The surface covered by this antibody Fv comprised a short helical stretch and several loops, with acidic side chains and lysines scattered around a hydrophobic patch. It belonged to a COG4315 family predicted lipoprotein from Actinomycetes.

The target sequence: MKVSQTAVGQVLADQTGRTLYAFTKDKDKPAACDADCVAVWPVMAGKAAAGDGVTASLLGEAKESDSLTQVTYKGWPLYYYVGDSVPGDVNGTGIDTAWFPLSPDGSLLKTQP

The starting antibody: VH: EVKLVESGGDLVKPGGSLKLSCAASGFTFSDYDMSWVRQTPDKRLEWVATILDDGSETYYPDSVKGRFTISRDNAKNTLYLQIDSLKSEDTAIYFCARRELIFGLDYWGQGTSVTVSS VL: DIVMTQSPATLSVTPGDRVSLSCRASQTIEGFLHWYQQKSHESPRLLIKFSSMLASGIPSRFSGSGSGSDFTLSINSVEPEDVGVYYCQNNFNMLLTFGGGTKLEIK

Nothing was assayed, and every structure and effect on binding came from a model's prediction. Residues were numbered sequentially along each chain, without an antibody numbering scheme. Each mutant was built on the best design so far, called the template, and compared with it.

The first mutant was heavy-chain Asp33→Asn + light-chain Met94→Asn. Asp33 had formed a salt bridge with target Lys25, and Met94 had rested against target Asp96 and Thr97. The pair was predicted to destabilize the complex. No reliable binding arrangement emerged, and the effects of the two changes could not be separated.

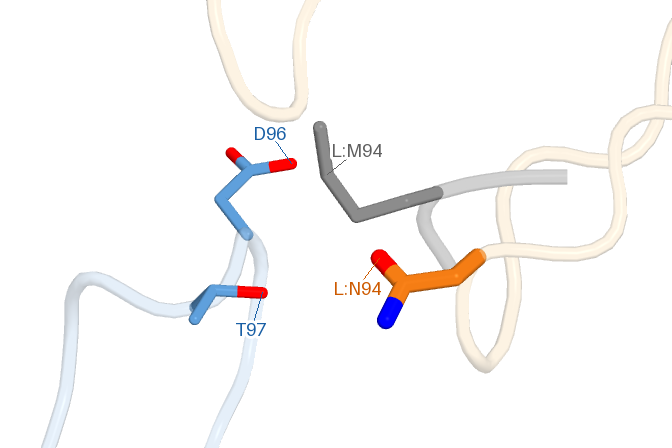
Light-chain Met94→Asn near target Asp96 and Thr97, with the old side chain gray, the new one orange and target residues blue. Dashes in these pictures mark polar contacts in a single prediction; the text follows the consensus of the predictions, so the two can differ.

Light-chain Phe50→Leu replaced a ring that lay against target Val40. This was predicted to destabilize the complex. The new contacts were uncertain, but since leucine is also hydrophobic, the site probably needed the breadth or flat shape of a ring.

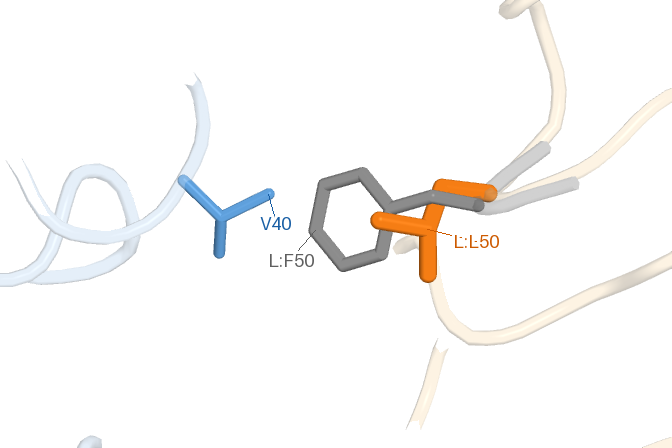
Light-chain Phe50→Leu beside target Val40.

Next came heavy-chain Glu57→Ser + Phe103→Ile. Glu57 had no lasting contact, while Phe103 covered target Asp36, Cys37 and Val40. The prediction was a large destabilization, and the antibody could not be placed with confidence. Losing the ring from the helix was the likelier cause, though neither change was tested alone.

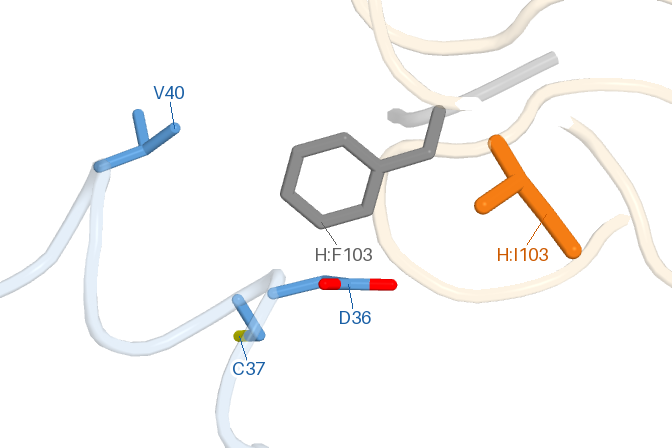
Heavy-chain Phe103→Ile with target Asp36, Cys37 and Val40.

In heavy-chain Leu52→Gln + Ile102→Lys, only the isoleucine had steady partners: it touched target Val40 and Asp96, with a backbone hydrogen bond to the latter. The mutant was predicted to destabilize the complex greatly. Its geometry was unresolved, but a charged lysine may have fitted poorly into this partly hydrophobic spot, despite the nearby aspartate.

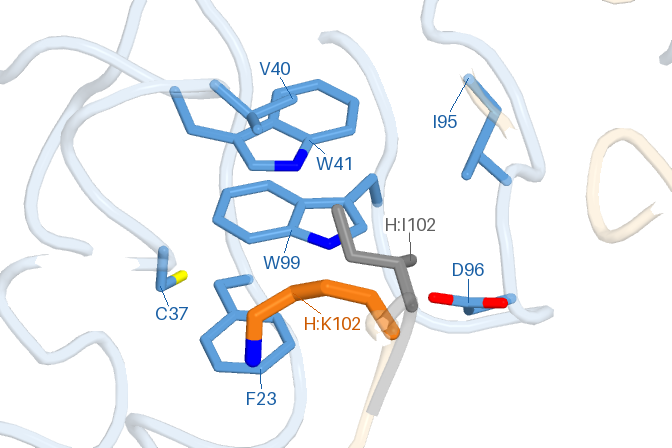
Heavy-chain Ile102→Lys among target residues including Val40, Trp41 and Asp96.

Heavy-chain Glu100→Ile removed a negative charge close to target Asp34 and Asp36. Predicted stability stayed about the same, and the template was kept. Isoleucine found no steady partner, although heavy-chain Leu101 gained contact with target Asp96. Relieving the repulsion with a hydrophobic residue was apparently not enough.

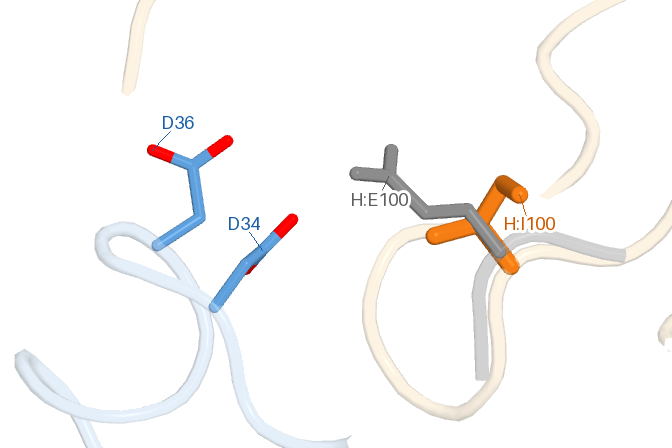
Heavy-chain Glu100→Ile near target Asp34 and Asp36.

Light-chain Phe50→Tyr added a hydroxyl to the ring over target Val40. It was predicted to leave stability essentially unchanged and was not adopted. Tyrosine still covered Val40, and light-chain Asn91 gained a hydrogen bond to target Asp96. Set beside the leucine result, this suggested that the ring was what mattered.

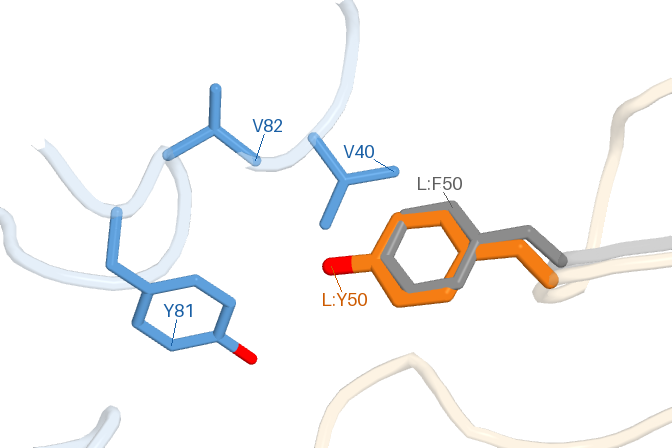
Light-chain Phe50→Tyr with target Val40, Tyr81 and Val82.

Heavy-chain Asp33→Trp + heavy-chain Phe103→Gln + light-chain Phe50→Glu replaced the partner of target Lys25 and both rings on the target helix around Val40. The model predicted strong destabilization and gave no dependable arrangement. Polar residues plausibly made poor cover for that valine, while the tryptophan's own effect stayed unknown.

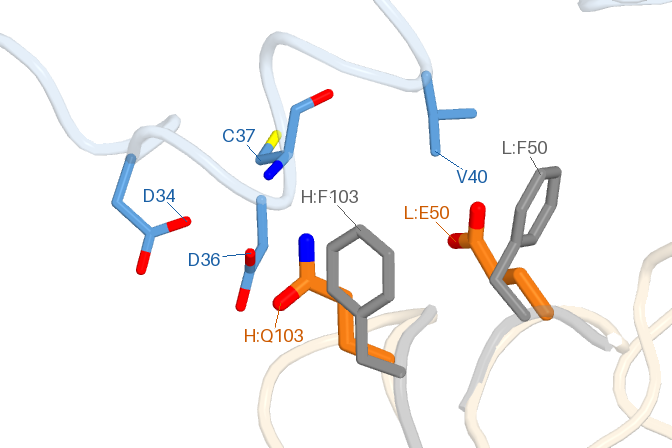
Heavy-chain Phe103→Gln + light-chain Phe50→Glu, overlaid on the template's pose, with target Asp34, Asp36, Cys37 and Val40.

Another mutant combined heavy-chain Asp33→Ser + heavy-chain Arg99→Val + light-chain Glu30→Leu. The first two had formed salt bridges with target Lys25 and Asp96, respectively, and Glu30 had touched and hydrogen-bonded to target Tyr81. The set was predicted to destabilize the complex severely, and its contacts could not be assigned. Depriving Asp96 of its arginine may have contributed.

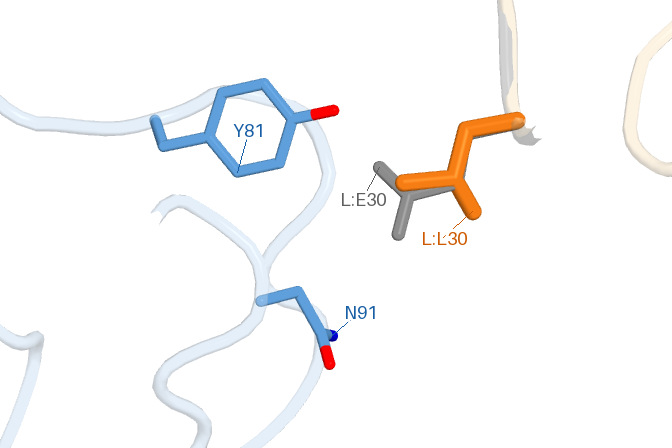
Light-chain Glu30→Leu, overlaid on the template's pose, near target Tyr81 and Asn91.

Light-chain Lys49→Asn + Met53→Asn altered two neighbors of target Asp36: a framework lysine that paired with its charge, and a methionine that lay against it. A large destabilization was predicted, with no trustworthy placement. Short, neutral asparagines probably supplied neither the charge nor the reach of the originals.

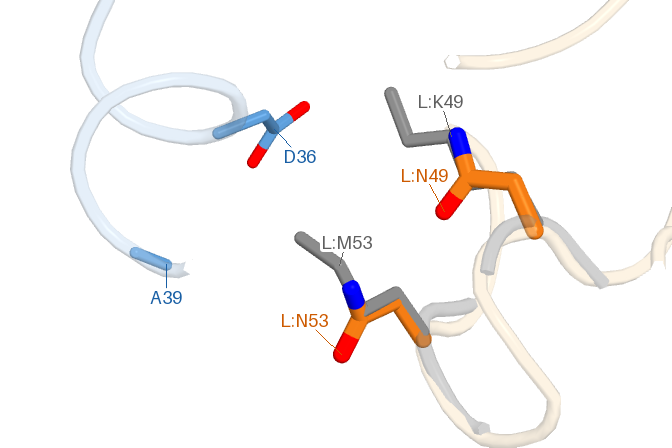
Light-chain Lys49→Asn + Met53→Asn, overlaid on the template's pose, by target Asp36 and Ala39.

Heavy-chain Glu100→Lys + Ile102→Pro reversed the charge near target Asp34 and Asp36 and replaced the isoleucine on target Val40 and Asp96. The pair was predicted to stabilize the complex, and this mutant became the template. Lys100 formed a salt bridge with Asp34, and Pro102 settled against target Cys37 without the old backbone hydrogen bond. Elsewhere, heavy-chain Asp53 paired with target Lys29, heavy-chain Leu101 reached Asp96, and light-chain Lys49 pressed against Asp36. Turning repulsion into attraction may have achieved what simply removing the charge had not, but proline could also have helped by stiffening the loop.

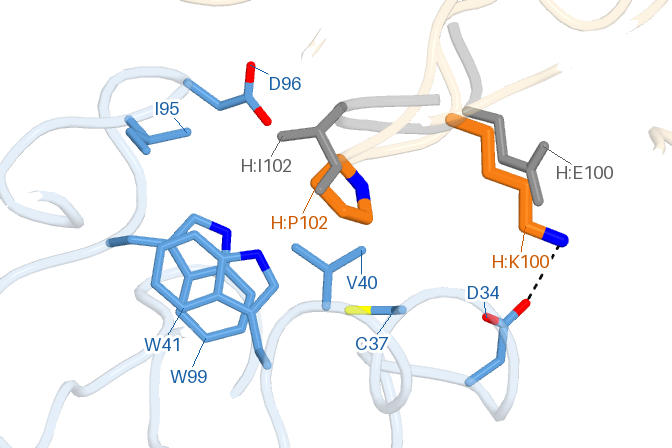
Heavy-chain Glu100→Lys + Ile102→Pro among target residues including Asp34, Cys37, Val40 and Asp96.

On this template came heavy-chain Phe103→Met + light-chain Lys49→His + light-chain Phe92→Leu. Phe103 had covered target Asp36, Cys37 and Val40, Lys49 had paired with Asp36, and Phe92 had grazed target Ile95. The changes were predicted to destabilize the complex. Methionine kept only Asp36, histidine hardly reached it, and leucine had no steady contact. Light-chain Met53 also lost Asp36, so thinner coverage of the helix was a likely explanation.

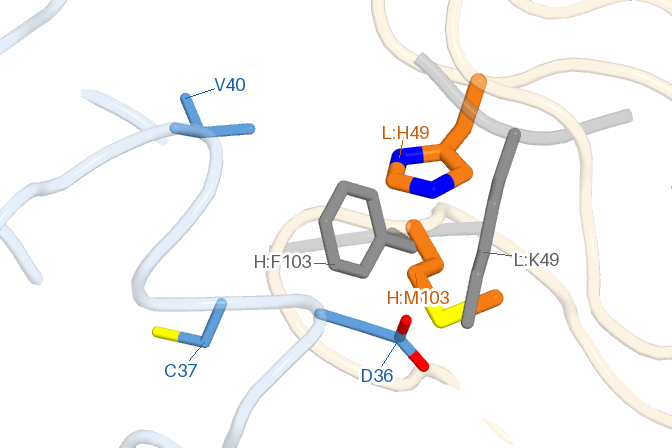
Heavy-chain Phe103→Met + light-chain Lys49→His with target Asp36, Cys37 and Val40.

Heavy-chain Tyr59→Leu + light-chain Lys49→Tyr + light-chain Phe50→Tyr replaced residues that had, in turn, brushed target Thr97, paired with target Asp36, and covered target Val40 and Val82. Destabilization was predicted. Leu59 sat against Thr97, Tyr50 kept both valines, and light-chain Phe92 closed on target Ile95. However, Tyr49 offered Asp36 only a hydrogen bond, light-chain Met53 lost that aspartate, and heavy-chain Phe103 lost target Cys37 and Val40. Since Tyr50 had been tolerated earlier, suspicion fell mainly on the loss of the lysine.

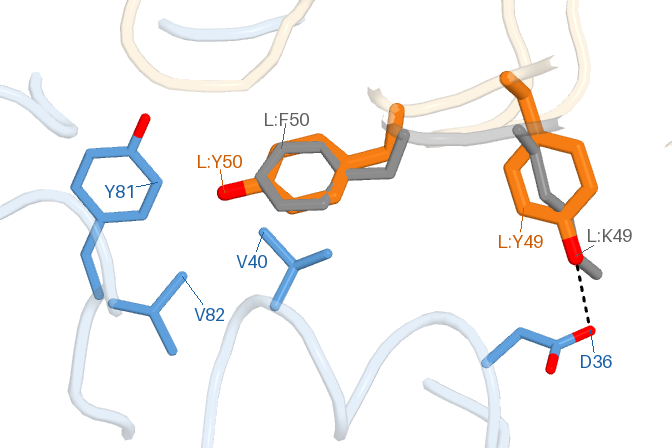
Light-chain Lys49→Tyr + Phe50→Tyr near target Asp36, Val40, Tyr81 and Val82.

Heavy-chain Pro102→Leu + light-chain Phe50→Val changed the proline on target Cys37 and the ring on target Val40 and Val82. This was predicted to destabilize the complex sharply, leaving the binding geometry unsettled. The result fitted a need for a ring at position 50, though a more flexible heavy-chain loop might have added to the cost.

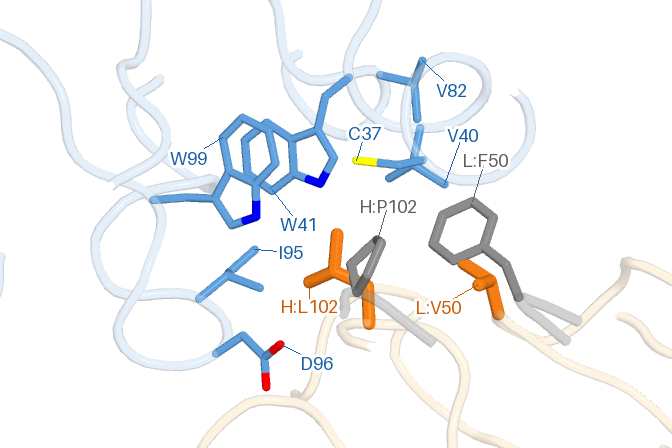
Heavy-chain Pro102→Leu + light-chain Phe50→Val among target residues including Cys37, Val40 and Val82.

In heavy-chain Leu101→Phe + light-chain Glu30→Phe, the leucine had nestled against target Phe23, Lys25 and Asp96, and the glutamate had hydrogen-bonded to target Tyr81. The predicted destabilization was large. No reliable contacts were available to explain it, although a ring might have been too bulky for the leucine's niche.

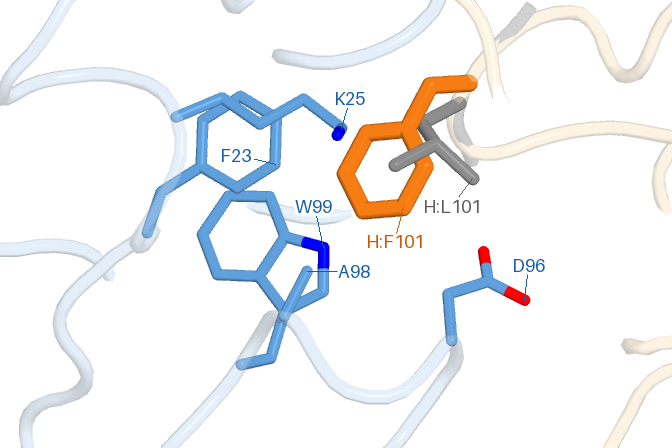
Heavy-chain Leu101→Phe among target residues including Phe23, Lys25 and Asp96.

Heavy-chain Asp33→Phe put a ring in place of the aspartate paired with target Lys25. It was predicted to stabilize the complex greatly and was carried into the template. The phenylalanine only skimmed target Lys25 and Asp96, but other heavy-chain contacts shifted. Pro102 gained target Val40, Asp31 traded a backbone hydrogen bond to target Lys29 for a salt bridge, Asp53 let go of Lys29, and Leu101 left Lys25. These contacts did not readily explain so large a gain. Perhaps the aspartate had cost more to strip of water than its salt bridge repaid.

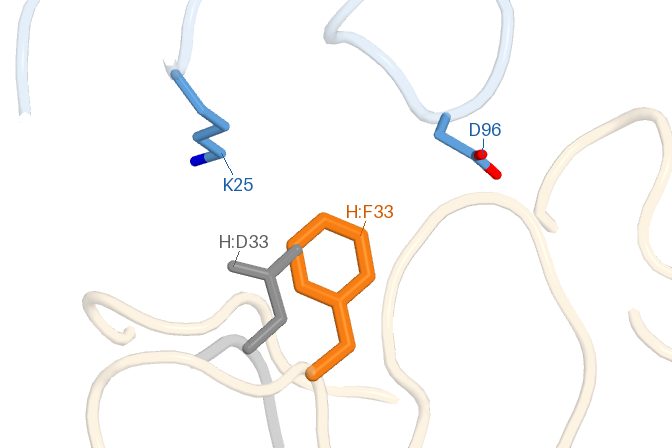
Heavy-chain Asp33→Phe beside target Lys25 and Asp96.

Light-chain Glu30→Phe + Phe32→His + Leu54→Arg followed. Glu30 had hydrogen-bonded to target Tyr81, Phe32 had lain against that tyrosine and target Ile95, and Leu54 had no regular partner. The combination was predicted to stabilize the complex and became the template. His32 kept the old ring's contacts and took over the hydrogen bond, Phe30 covered target Gly83 and Asn91, and Arg54 made no steady contact. Heavy-chain Pro102 also gained target Trp41, and light-chain Phe92 settled on Ile95. Histidine may have freed position 30 for packing, though no change was isolated. Phe30's presence here also made Leu101→Phe the likelier culprit in the earlier pair.

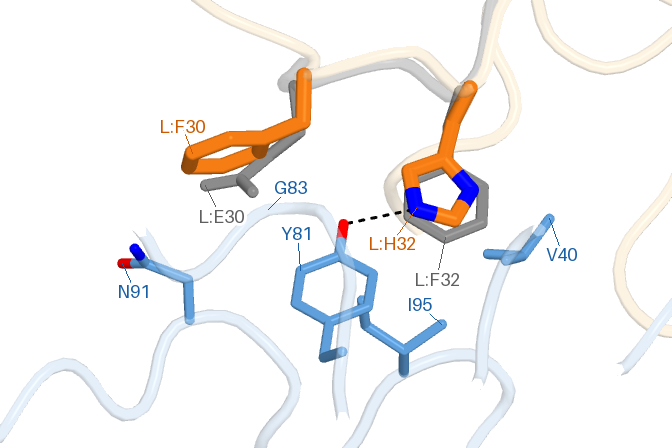
Light-chain Glu30→Phe + Phe32→His among target residues including Tyr81, Gly83, Asn91 and Ile95.

In heavy-chain Ser30→Asp + heavy-chain Phe33→Asp + light-chain Leu96→Ile, only Phe33 had been in contact, lightly, with target Lys25, Asp96 and Thr97. The mutant was predicted to destabilize the complex strongly. Asp33 regained its salt bridge to Lys25, Asp30 grazed target Lys29, and Ile96 found no partner. Despite the accompanying changes, this supported the inference that phenylalanine suited position 33 better than aspartate.

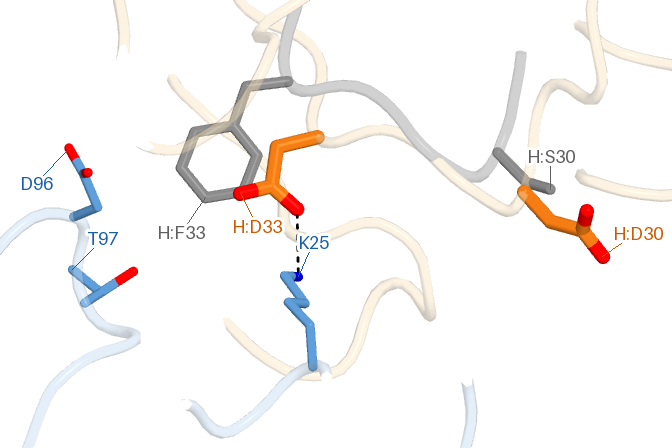
Heavy-chain Ser30→Asp + Phe33→Asp with target Lys25, Asp96 and Thr97.

Heavy-chain Phe33→His + light-chain Lys49→Arg + light-chain Met53→Gly changed that same lightly touching ring, the lysine paired with target Asp36, and the methionine on target Asp36 and Ala39. Severe destabilization was predicted, and no clear arrangement emerged. Arginine preserved the charge, so its different shape, the missing methionine side chain or the more polar ring could each have been responsible.

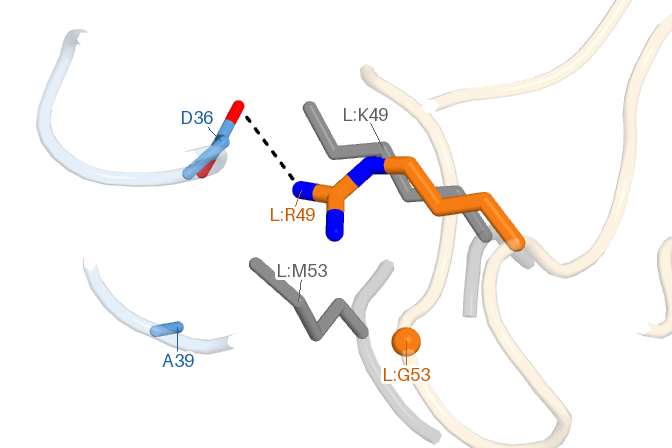
Light-chain Lys49→Arg + Met53→Gly beside target Asp36 and Ala39.

The best design overall therefore carried heavy-chain Asp33→Phe + Glu100→Lys + Ile102→Pro and light-chain Glu30→Phe + Phe32→His + Leu54→Arg. Its interface was modelled with confidence, and its complex was predicted to be far more stable than the starting one.

Its sequence: VH: EVKLVESGGDLVKPGGSLKLSCAASGFTFSDYFMSWVRQTPDKRLEWVATILDDGSETYYPDSVKGRFTISRDNAKNTLYLQIDSLKSEDTAIYFCARRKLPFGLDYWGQGTSVTVSS VL: DIVMTQSPATLSVTPGDRVSLSCRASQTIFGHLHWYQQKSHESPRLLIKFSSMRASGIPSRFSGSGSGSDFTLSINSVEPEDVGVYYCQNNFNMLLTFGGGTKLEIK

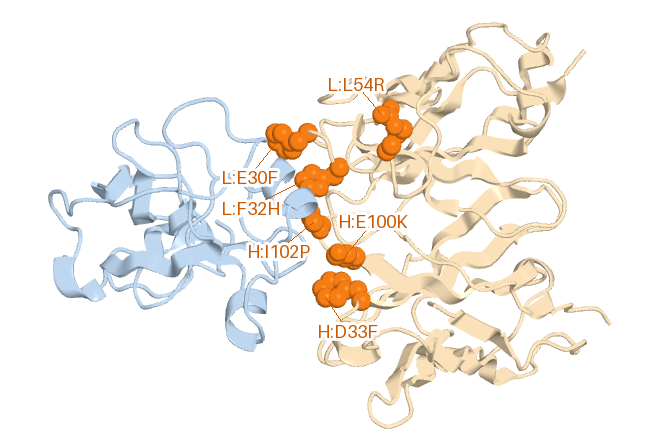
The whole final complex, with the target pale blue, the antibody pale orange and side chains differing from the start as orange spheres.

Taken together, the predictions favored a binder that covered the target helix with hydrophobic side chains and answered the charges around it. Heavy-chain Pro102 and Phe103 and an aromatic ring at light-chain 50 enclosed target Val40, with light-chain Met53 alongside and heavy-chain Leu101 against target Phe23. Positive charges at heavy-chain 99, heavy-chain 100 and light-chain 49 met target Asp96, Asp34 and Asp36, respectively, while heavy-chain Asp31 and Asp53 met target Lys29 and Lys25. Around target Tyr81, the favored combination was a ring at light-chain 30 and a hydrogen-bonding histidine at light-chain 32.

The predictions argued against aliphatic or small polar replacements for the rings on the helix, lysine at heavy-chain 102, extra bulk at heavy-chain 101 and loss of light-chain Lys49, although most of that evidence came from combined changes. They did not favor keeping every salt bridge: at heavy-chain 33, the one gain traced to a single change came from giving one up for a lightly touching phenylalanine.